User: The target is the DUF2384 domain-containing protein from Marinobacter sp. NP-4(2019).

Target sequence: MPRTLQPRIHNLPSALRGAEMNTEDFEKLQAQAYAEVLELFSYDANEVDKWLLERVRGLNYMTPKEALQSEEGISKLRTLIGRLQHGIPT

Starting nanobody, numbered sequentially along the chain: QVQLVETGGGLVQAGGSLRLSCATSGFTFSSYLLGWYRQAPGKERELVASISSSGTAKYADSVKGRFTISRDNAKNTISLEMNSLKPDDTAVYYCNILWSPSSFKKNWGQGTQVTVSS

A model of the two together, with the target as the first chain:
Amino acid sequence: MPRTLQPRIHNLPSALRGAEMNTEDFEKLQAQAYAEVLELFSYDANEVDKWLLERVRGLNYMTPKEALQSEEGISKLRTLIGRLQHGIPT
Amino acid sequence: QVQLVETGGGLVQAGGSLRLSCATSGFTFSSYLLGWYRQAPGKERELVASISSSGTAKYADSVKGRFTISRDNAKNTISLEMNSLKPDDTAVYYCNILWSPSSFKKNWGQGTQVTVSS
């Protein structure tokens, strides 16, 4: 299976592998995504924590807190962050 | 239950240094994004430094270059080395978990007072 450079992926394949990410690795992935949100908000943790609870159009009206609960949601969130940091219309 | 205890604060002259420490228990220390916050009188608590499980540190612009966060996974502690202190750094300093899968709501300790006099 070719390794696609990630605009997106983890999506290695979710459907292809028998193995799921273990709990510790998933928690590290969540923490990394949260840190990326912090950078988007210029390190304003109070605003980040409020934003995590808001429904966001660019996440199809999912909250970022909800997105953090799955590998797919985290992938969508990180893609949105990348677009916002680079000024790409969403 | 999660416990975080801050120590090392005190009174220091402008330009001086302090080192804060945070003893932690009740969670798997090595997996979590941790950090230091501060709250000056009349202001909201603000994040000043964070450190990832891999040891990657990030800083608020107001302290960048002067403060260094570190972690010691063997002792379950994080530390904040504060150099070139300014009166504007006067605050109660707190440590906490920035992100935890088991709870989003943070529990704050008593903190440790840092006072920088001119």

All structures and effects discussed here come from comparing computer predictions, not from measurement.

What happens if we swap the binder's tryptophan 99 to leucine?

Advisor: Trp99, in CDR3, lies against the target's Gln30, Ala31, Tyr34 and Leu68. The variant underperforms the starting design in silico, and no reliable binding pose emerges. Leucine is hydrophobic too, but probably too small to cover the surface that the broad indole ring spans.

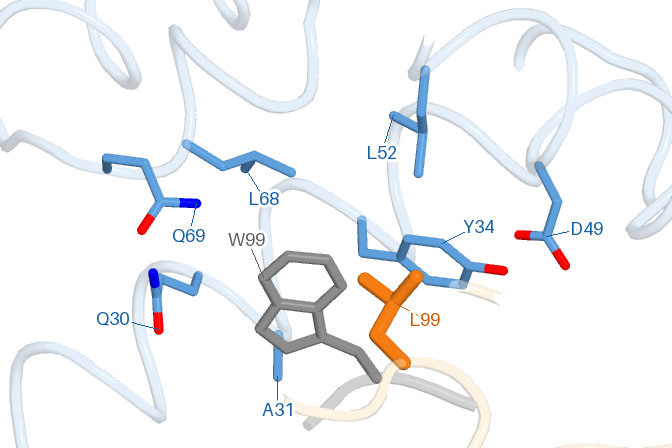
Tryptophan 99 to leucine, overlaid on the earlier pose near Gln30, Ala31, Tyr34 and Leu68, with the old side chain gray, the new one orange and target residues blue. Only one of the repeated predictions is pictured each time, with dashes for its possible hydrogen bonds; the discussion ignores those that don't recur across predictions.

User: And its neighbor, leucine 98 to phenylalanine?

Advisor: Leu98, also in CDR3, rests on the target's Tyr34. Predicted affinity is lower with this swap. The binder cannot be placed with confidence, so there are no new contacts to read, but a rigid ring may not fit where the branched leucine does.

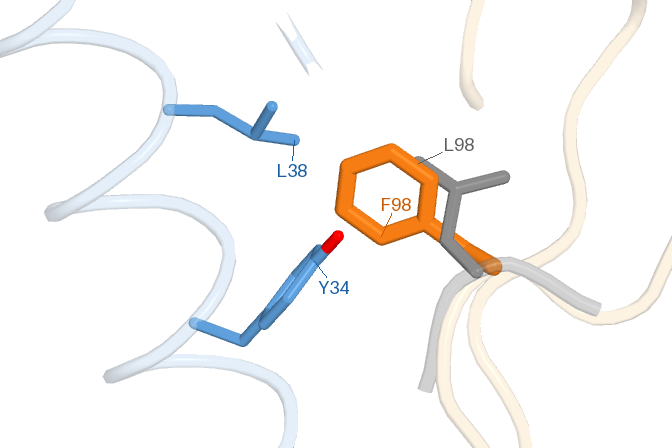
Leucine 98 to phenylalanine, overlaid on the earlier pose beside the target's Tyr34 and Leu38.

User: What about tryptophan 99 to asparagine?

Advisor: This puts a small polar amide in place of the ring that covers the target's Gln30, Ala31, Tyr34 and Leu68. It comes out behind in the prediction, with the docking left uncertain. Asparagine can form hydrogen bonds, but it likely offers too little surface for this mostly nonpolar patch.

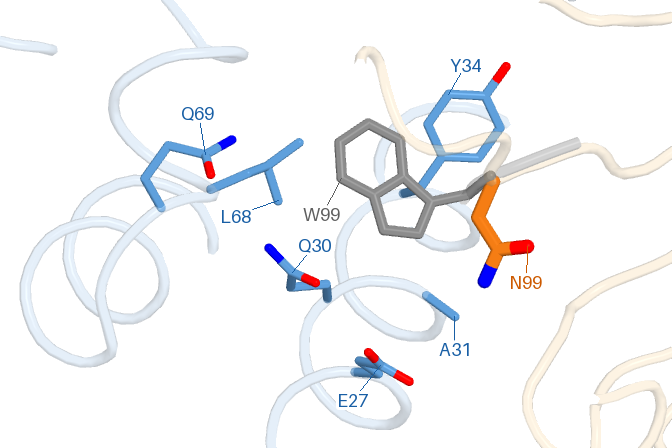
Tryptophan 99 to asparagine, overlaid on the earlier pose near the target's Gln30, Ala31, Tyr34 and Leu68.

User: How does tyrosine 59 to isoleucine do?

Advisor: Tyr59, in CDR2, only grazes Tyr43 in a loop of the target. The swap is predicted to be harmless, but brings no gain, so the starting design stays. Isoleucine brushes Tyr43 just as lightly, which suggests that little depends on having a ring here.

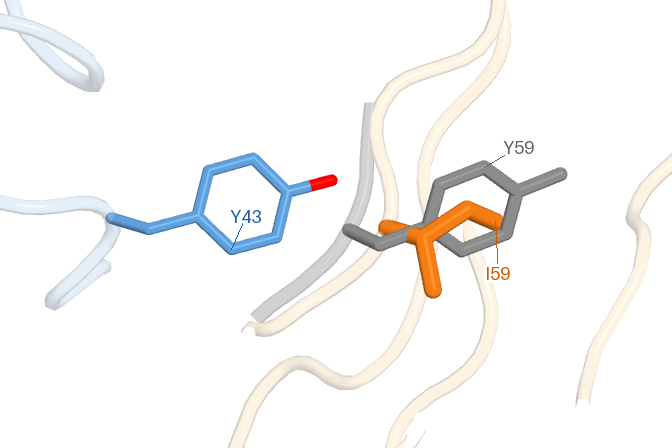
Tyrosine 59 to isoleucine, next to the target's Tyr43.

User: What does leucine 33 to phenylalanine do?

Advisor: Leu33, in CDR1, sits against Tyr34 and Ala35 on a target helix. The variant outperforms the starting design in silico and becomes the best design so far, so Phe33 is carried forward.

The ring packs against the target's Ala31, Gln32 and Ala35, and the pose shifts. The binder's Ser31 now touches and hydrogen-bonds to Glu24, and its Leu98 reaches Leu38. In exchange, the binder's Ala60 leaves Tyr43 and its Lys106 loses a salt bridge to Asp49. Alanines leave a shallow stretch of helix that plausibly suits a flat ring, though the gain may owe as much to the new pose.

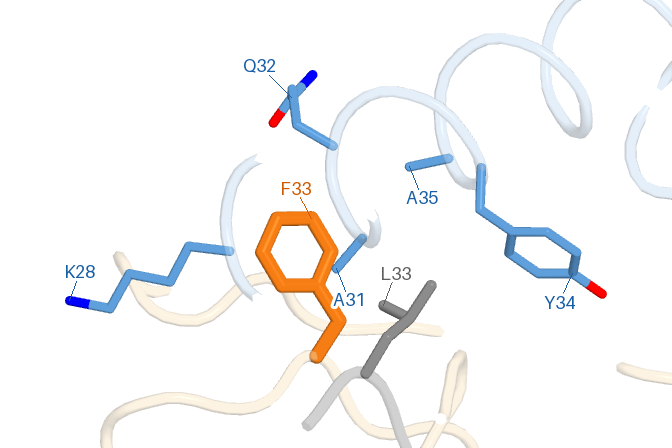
Leucine 33 to phenylalanine, with the target's Ala31, Gln32, Tyr34 and Ala35.

User: On that design, what about tryptophan 99 to phenylalanine?

Advisor: Trp99 still covers the target's Gln30, Ala31, Tyr34 and Leu68. The swap is predicted to destabilize the complex severely, and no dependable pose remains. An aromatic ring alone seems insufficient, perhaps because a single ring lacks the reach of tryptophan's fused pair.

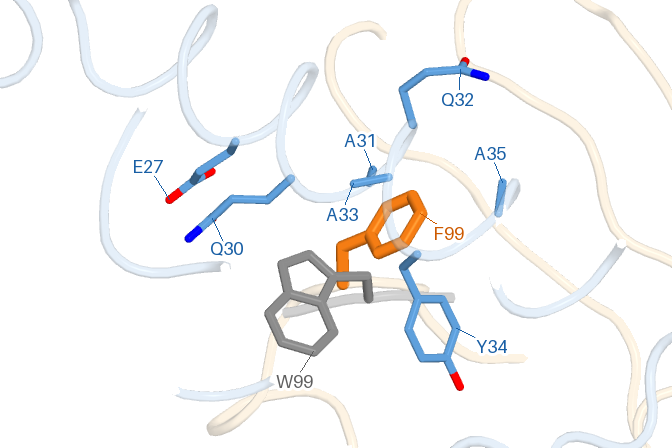
Tryptophan 99 to phenylalanine, overlaid on the earlier pose near the target's Gln30, Ala31 and Tyr34.

User: And serine 52 to leucine?

Advisor: Ser52, in CDR2, has no consistent contact with the target. Predicted affinity is far lower with leucine, and the binder's position becomes uncertain. Lost contacts cannot explain this. The larger side chain might crowd the nearby target helix or disturb the binder's own loop.

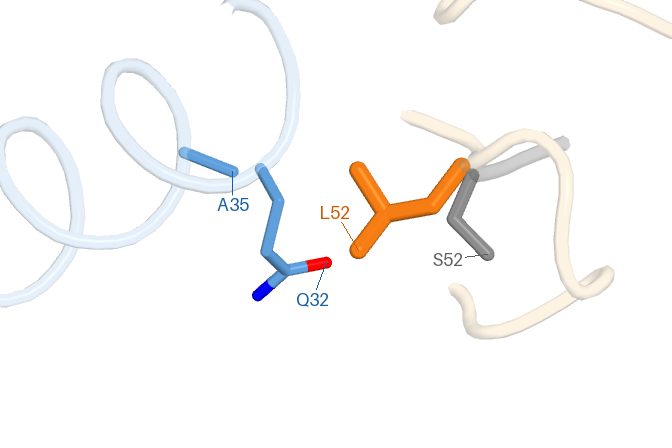
Serine 52 to leucine, overlaid on the earlier pose near the target's Gln32 and Ala35.

User: How does leucine 98 to phenylalanine fare with Phe33 present?

Advisor: In this pose Leu98 touches both Tyr34 and Leu38 of the target. The variant falls far behind the best design so far in the prediction and has no trustworthy docking. Phenylalanine is now disfavored in both backgrounds, consistent with a space that the ring fits poorly.

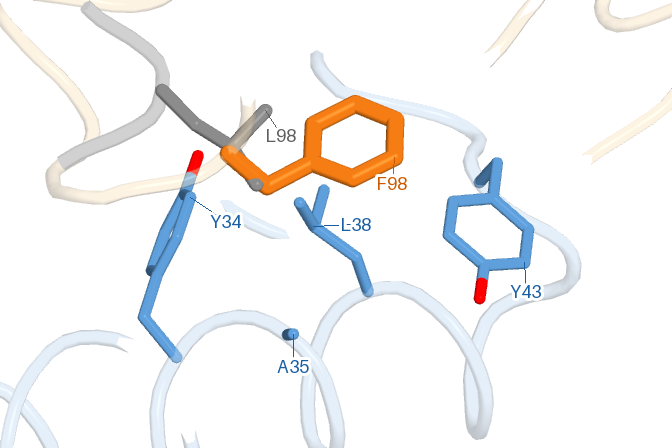
Leucine 98 to phenylalanine, with the target's Tyr34, Ala35, Leu38 and Tyr43.

User: What about serine 53 to arginine?

Advisor: Ser53, in CDR2, makes only glancing contact with the target's Lys28. The swap is predicted to be very harmful, leaving the arrangement of the complex unresolved. Arginine could bring unwelcome bulk and a positive charge close to that lysine, although the faint original contact gives little evidence for either cause.

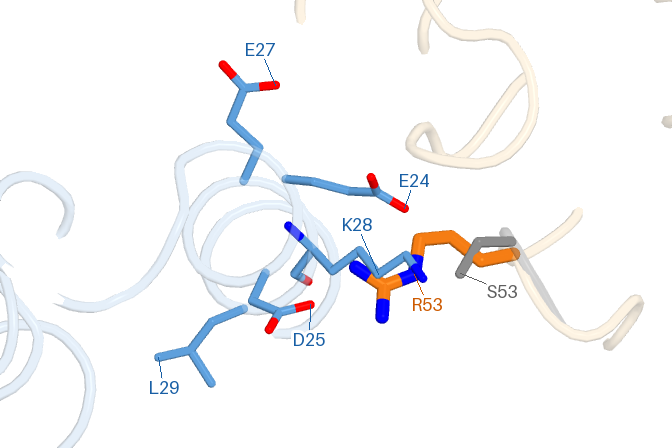
Serine 53 to arginine, overlaid on the earlier pose near the target's Glu24, Asp25, Glu27 and Lys28.

User: And tryptophan 99 to leucine, this time alongside Phe33?

Advisor: The swap again removes the indole from the target's Gln30, Ala31, Tyr34 and Leu68. It underperforms by a wide margin in silico, with no settled pose. The ring at binder position 33 apparently cannot make up for a smaller side chain at 99.

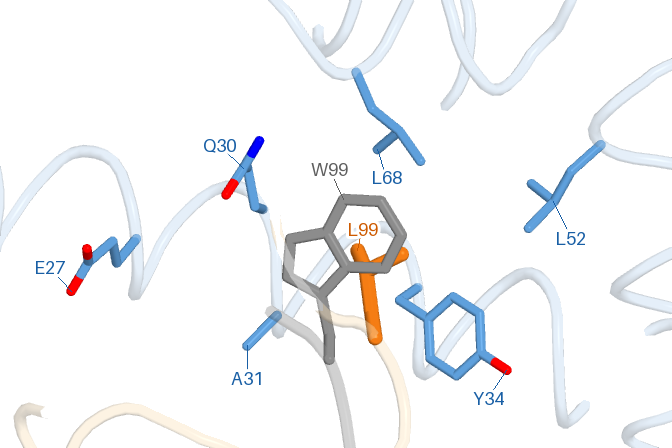
Tryptophan 99 to leucine, with the target's Gln30, Ala31, Tyr34 and Leu68.

User: What happens with serine 31 to arginine?

Advisor: Ser31, in CDR1, nestles against the target's Glu24 and hydrogen-bonds to it. Predicted affinity is much lower, and no convincing binding mode appears. Arginine could pair with glutamate in principle, but it may be too long for such close quarters, and the target's Lys28 nearby could repel it.

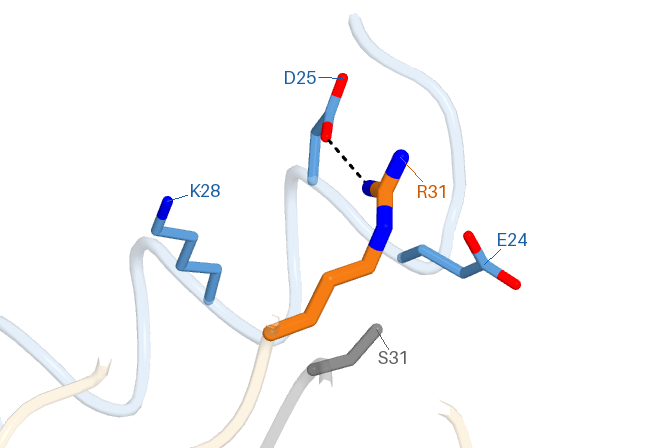
Serine 31 to arginine, with the target's Glu24, Asp25 and Lys28.

User: How about proline 101 to aspartate?

Advisor: Pro101, in CDR3, leans on the target's Glu27. This swap is predicted to destabilize the complex greatly, and the binder has no well-defined placement. Aspartate would set one negative charge beside another, and losing proline's rigid ring may also loosen the loop that carries Trp99. This variant cannot separate those explanations.

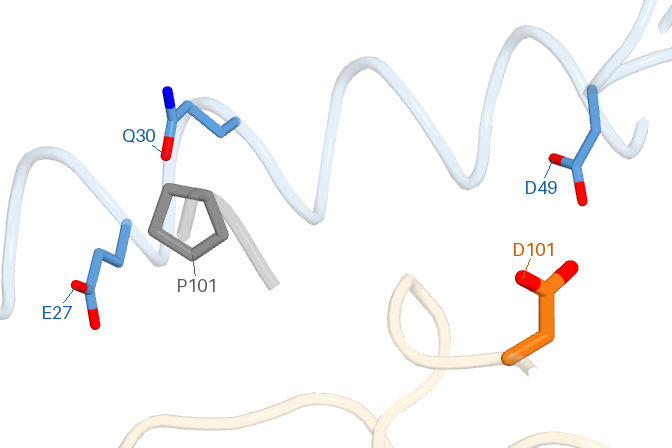
Proline 101 to aspartate, overlaid on the earlier pose near the target's Glu27, Gln30 and Asp49.

User: What does leucine 98 to alanine do?

Advisor: It trims the side chain that meets the target's Tyr34 and Leu38 down to a methyl group. The variant comes out far behind in the prediction, without a reliable pose. Alanine probably leaves a gap. Since the larger phenylalanine also fares poorly, the site seems to need a particular size and shape.

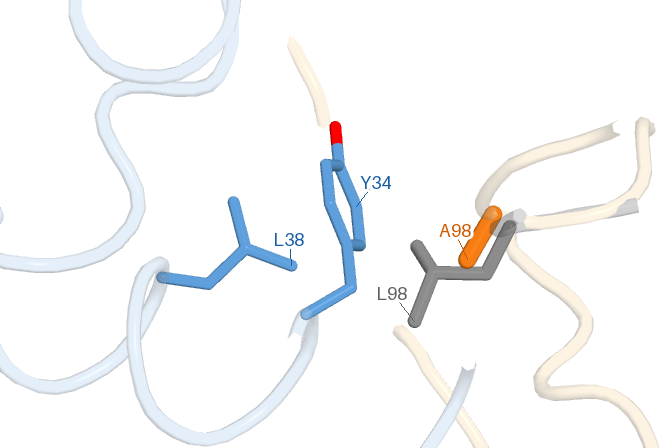
Leucine 98 to alanine, overlaid on the earlier pose beside the target's Tyr34 and Leu38.

User: And tyrosine 32 to lysine?

Advisor: Tyr32, in CDR1, forms a hydrogen bond with the target's Glu27. Predicted affinity is far higher with lysine, making this the best design so far, with Lys32 and Phe33 both carried forward.

Lys32 forms a salt bridge with the same Glu27. The likely benefit is that a neutral hydroxyl gives way to a full positive charge on a flexible arm, which suits this acidic end of the target helix.

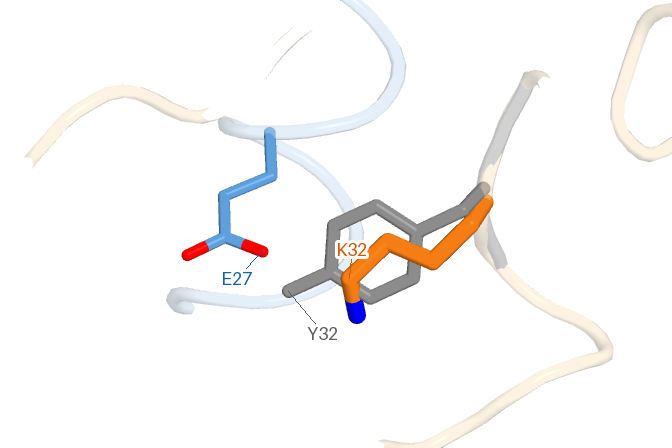
Tyrosine 32 to lysine, beside the target's Glu27.

User: With Lys32 in place, what about tryptophan 99 to phenylalanine?

Advisor: Here Trp99 hydrogen-bonds to the target's Gln30 as well as packing against it and against Ala31, Tyr34 and Leu68. The variant underperforms heavily in silico, and its docking is unclear. Phenylalanine has no ring NH to donate a hydrogen bond. However, every smaller replacement has fared poorly even without that bond to lose, so reduced coverage is the likelier common cause.

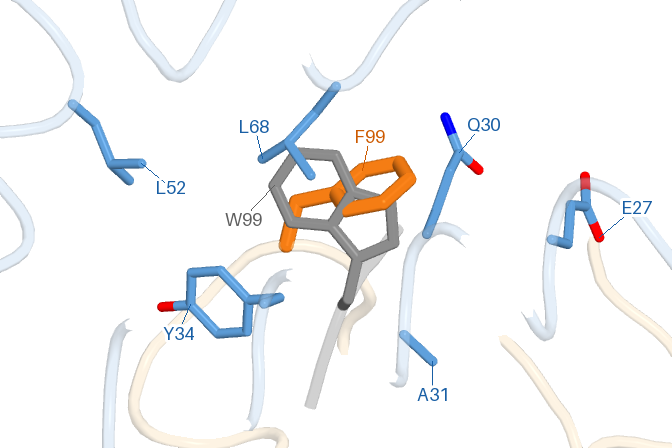
Tryptophan 99 to phenylalanine, with the target's Gln30, Ala31, Tyr34 and Leu68.

User: And leucine 98 to proline?

Advisor: Leu98 still lies against the target's Tyr34 and Leu38. Proline is predicted to be highly harmful, and no credible pose is found. It probably cannot fill the space as leucine does, and its constrained backbone may also distort CDR3 right next to Trp99.

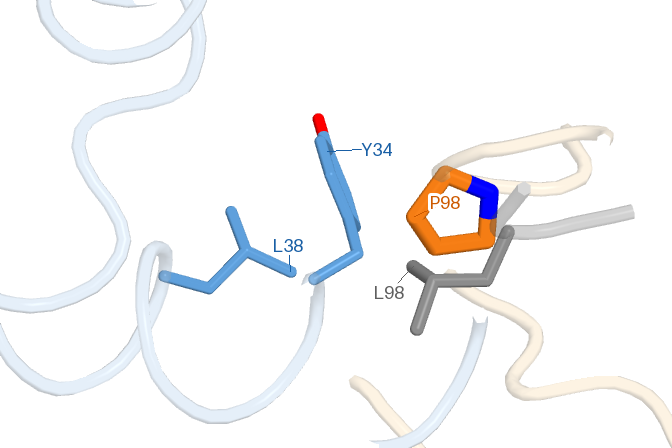
Leucine 98 to proline, with the target's Tyr34 and Leu38.

User: What about lysine 58 to leucine?

Advisor: Lys58, in CDR2, makes a salt bridge with the target's Glu39 and lies along Tyr43. The prediction puts this variant far behind the best design so far, with the binder's placement in doubt. Leucine might still pack against a tyrosine, but it cannot pair with glutamate, so the missing charge is a plausible cause.

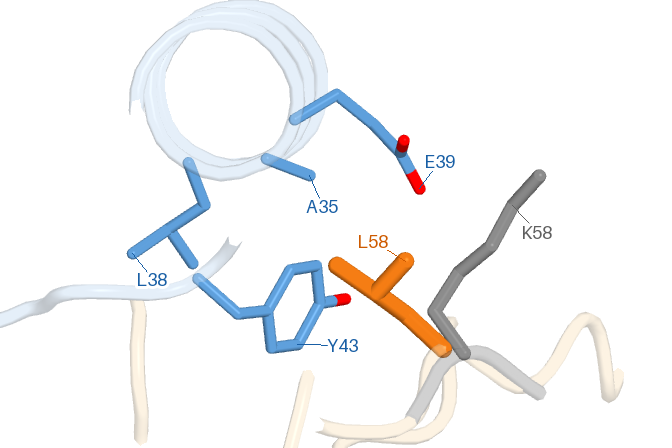
Lysine 58 to leucine, overlaid on the earlier pose near the target's Leu38, Glu39 and Tyr43.

User: How does serine 31 to threonine do?

Advisor: Ser31 touches the target's Glu24 and hydrogen-bonds to it. Predicted affinity is essentially unchanged, so the best design so far keeps its serine. Thr31 packs against Glu24 and Lys28 without the hydrogen bond, and elsewhere the binder's Phe104 loses contact with the target's Asp49. The added packing may offset those losses. Taken with the arginine variant, this suggests that small size matters more here than the hydrogen bond.

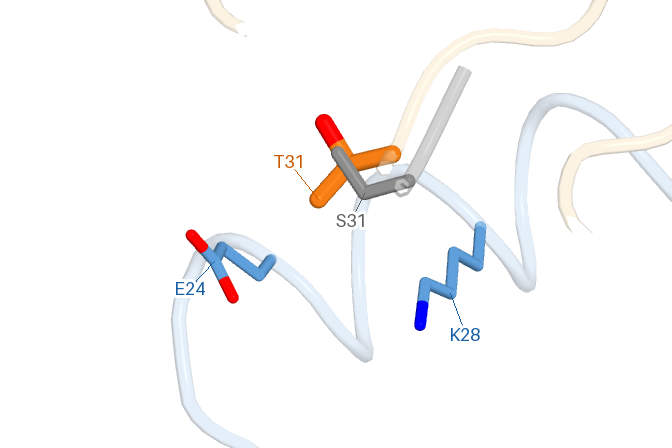
Serine 31 to threonine, with the target's Glu24 and Lys28.

User: Which design is best overall, and what does this target want from a binder?

Advisor: The best carries leucine 33 to phenylalanine and tyrosine 32 to lysine. It comes out far ahead of the start in the prediction, although its modelled interface is only moderately confident and real binding is unknown.

Final sequence: QVQLVETGGGLVQAGGSLRLSCATSGFTFSSKFLGWYRQAPGKERELVASISSSGTAKYADSVKGRFTISRDNAKNTISLEMNSLKPDDTAVYYCNILWSPSSFKKNWGQGTQVTVSS

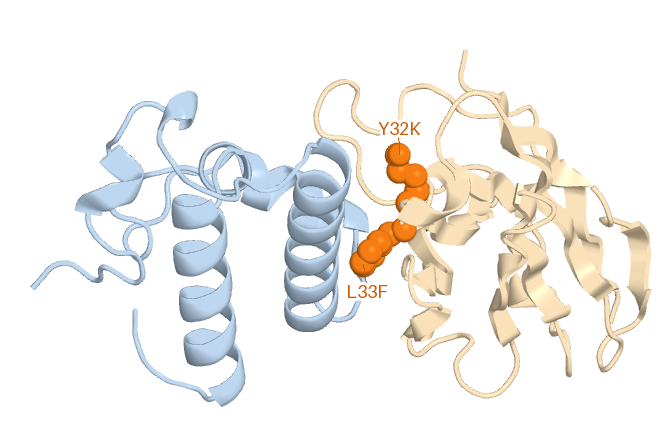
The whole final complex, with the target pale blue, the binder pale orange and the side chains that differ from the start as orange spheres.

The predictions favor closely fitted nonpolar side chains along the target helix bearing Ala31, Tyr34, Ala35 and Leu38. On the binder, that means tryptophan at 99, leucine at 98 and phenylalanine at 33. Around this core they favor positive charges positioned to meet acidic residues, with the binder's Lys32 at Glu27 and its Lys58 at Glu39. Proline is preferred over aspartate at binder position 101, and small residues at 31, 52 and 53, while 59 tolerates isoleucine.

Other modelled contacts are untested by swaps. The binder's Glu44 and Arg45 hydrogen-bond to the target's Asn46, Leu47 packs against Leu38, Tyr43 and Ala45, and Ser50 hydrogen-bonds to Tyr43. Its Phe104 and Lys105 both meet the target's Tyr34 and Asp49.

The predictions argue against shrinking the binder's Trp99, resizing Leu98, removing the charge at 58 or placing an acid beside the target's Glu27. They also disfavor leucine at binder position 52 and arginine at 31 or 53, so positive charge appears useful only where it has both room and a partner.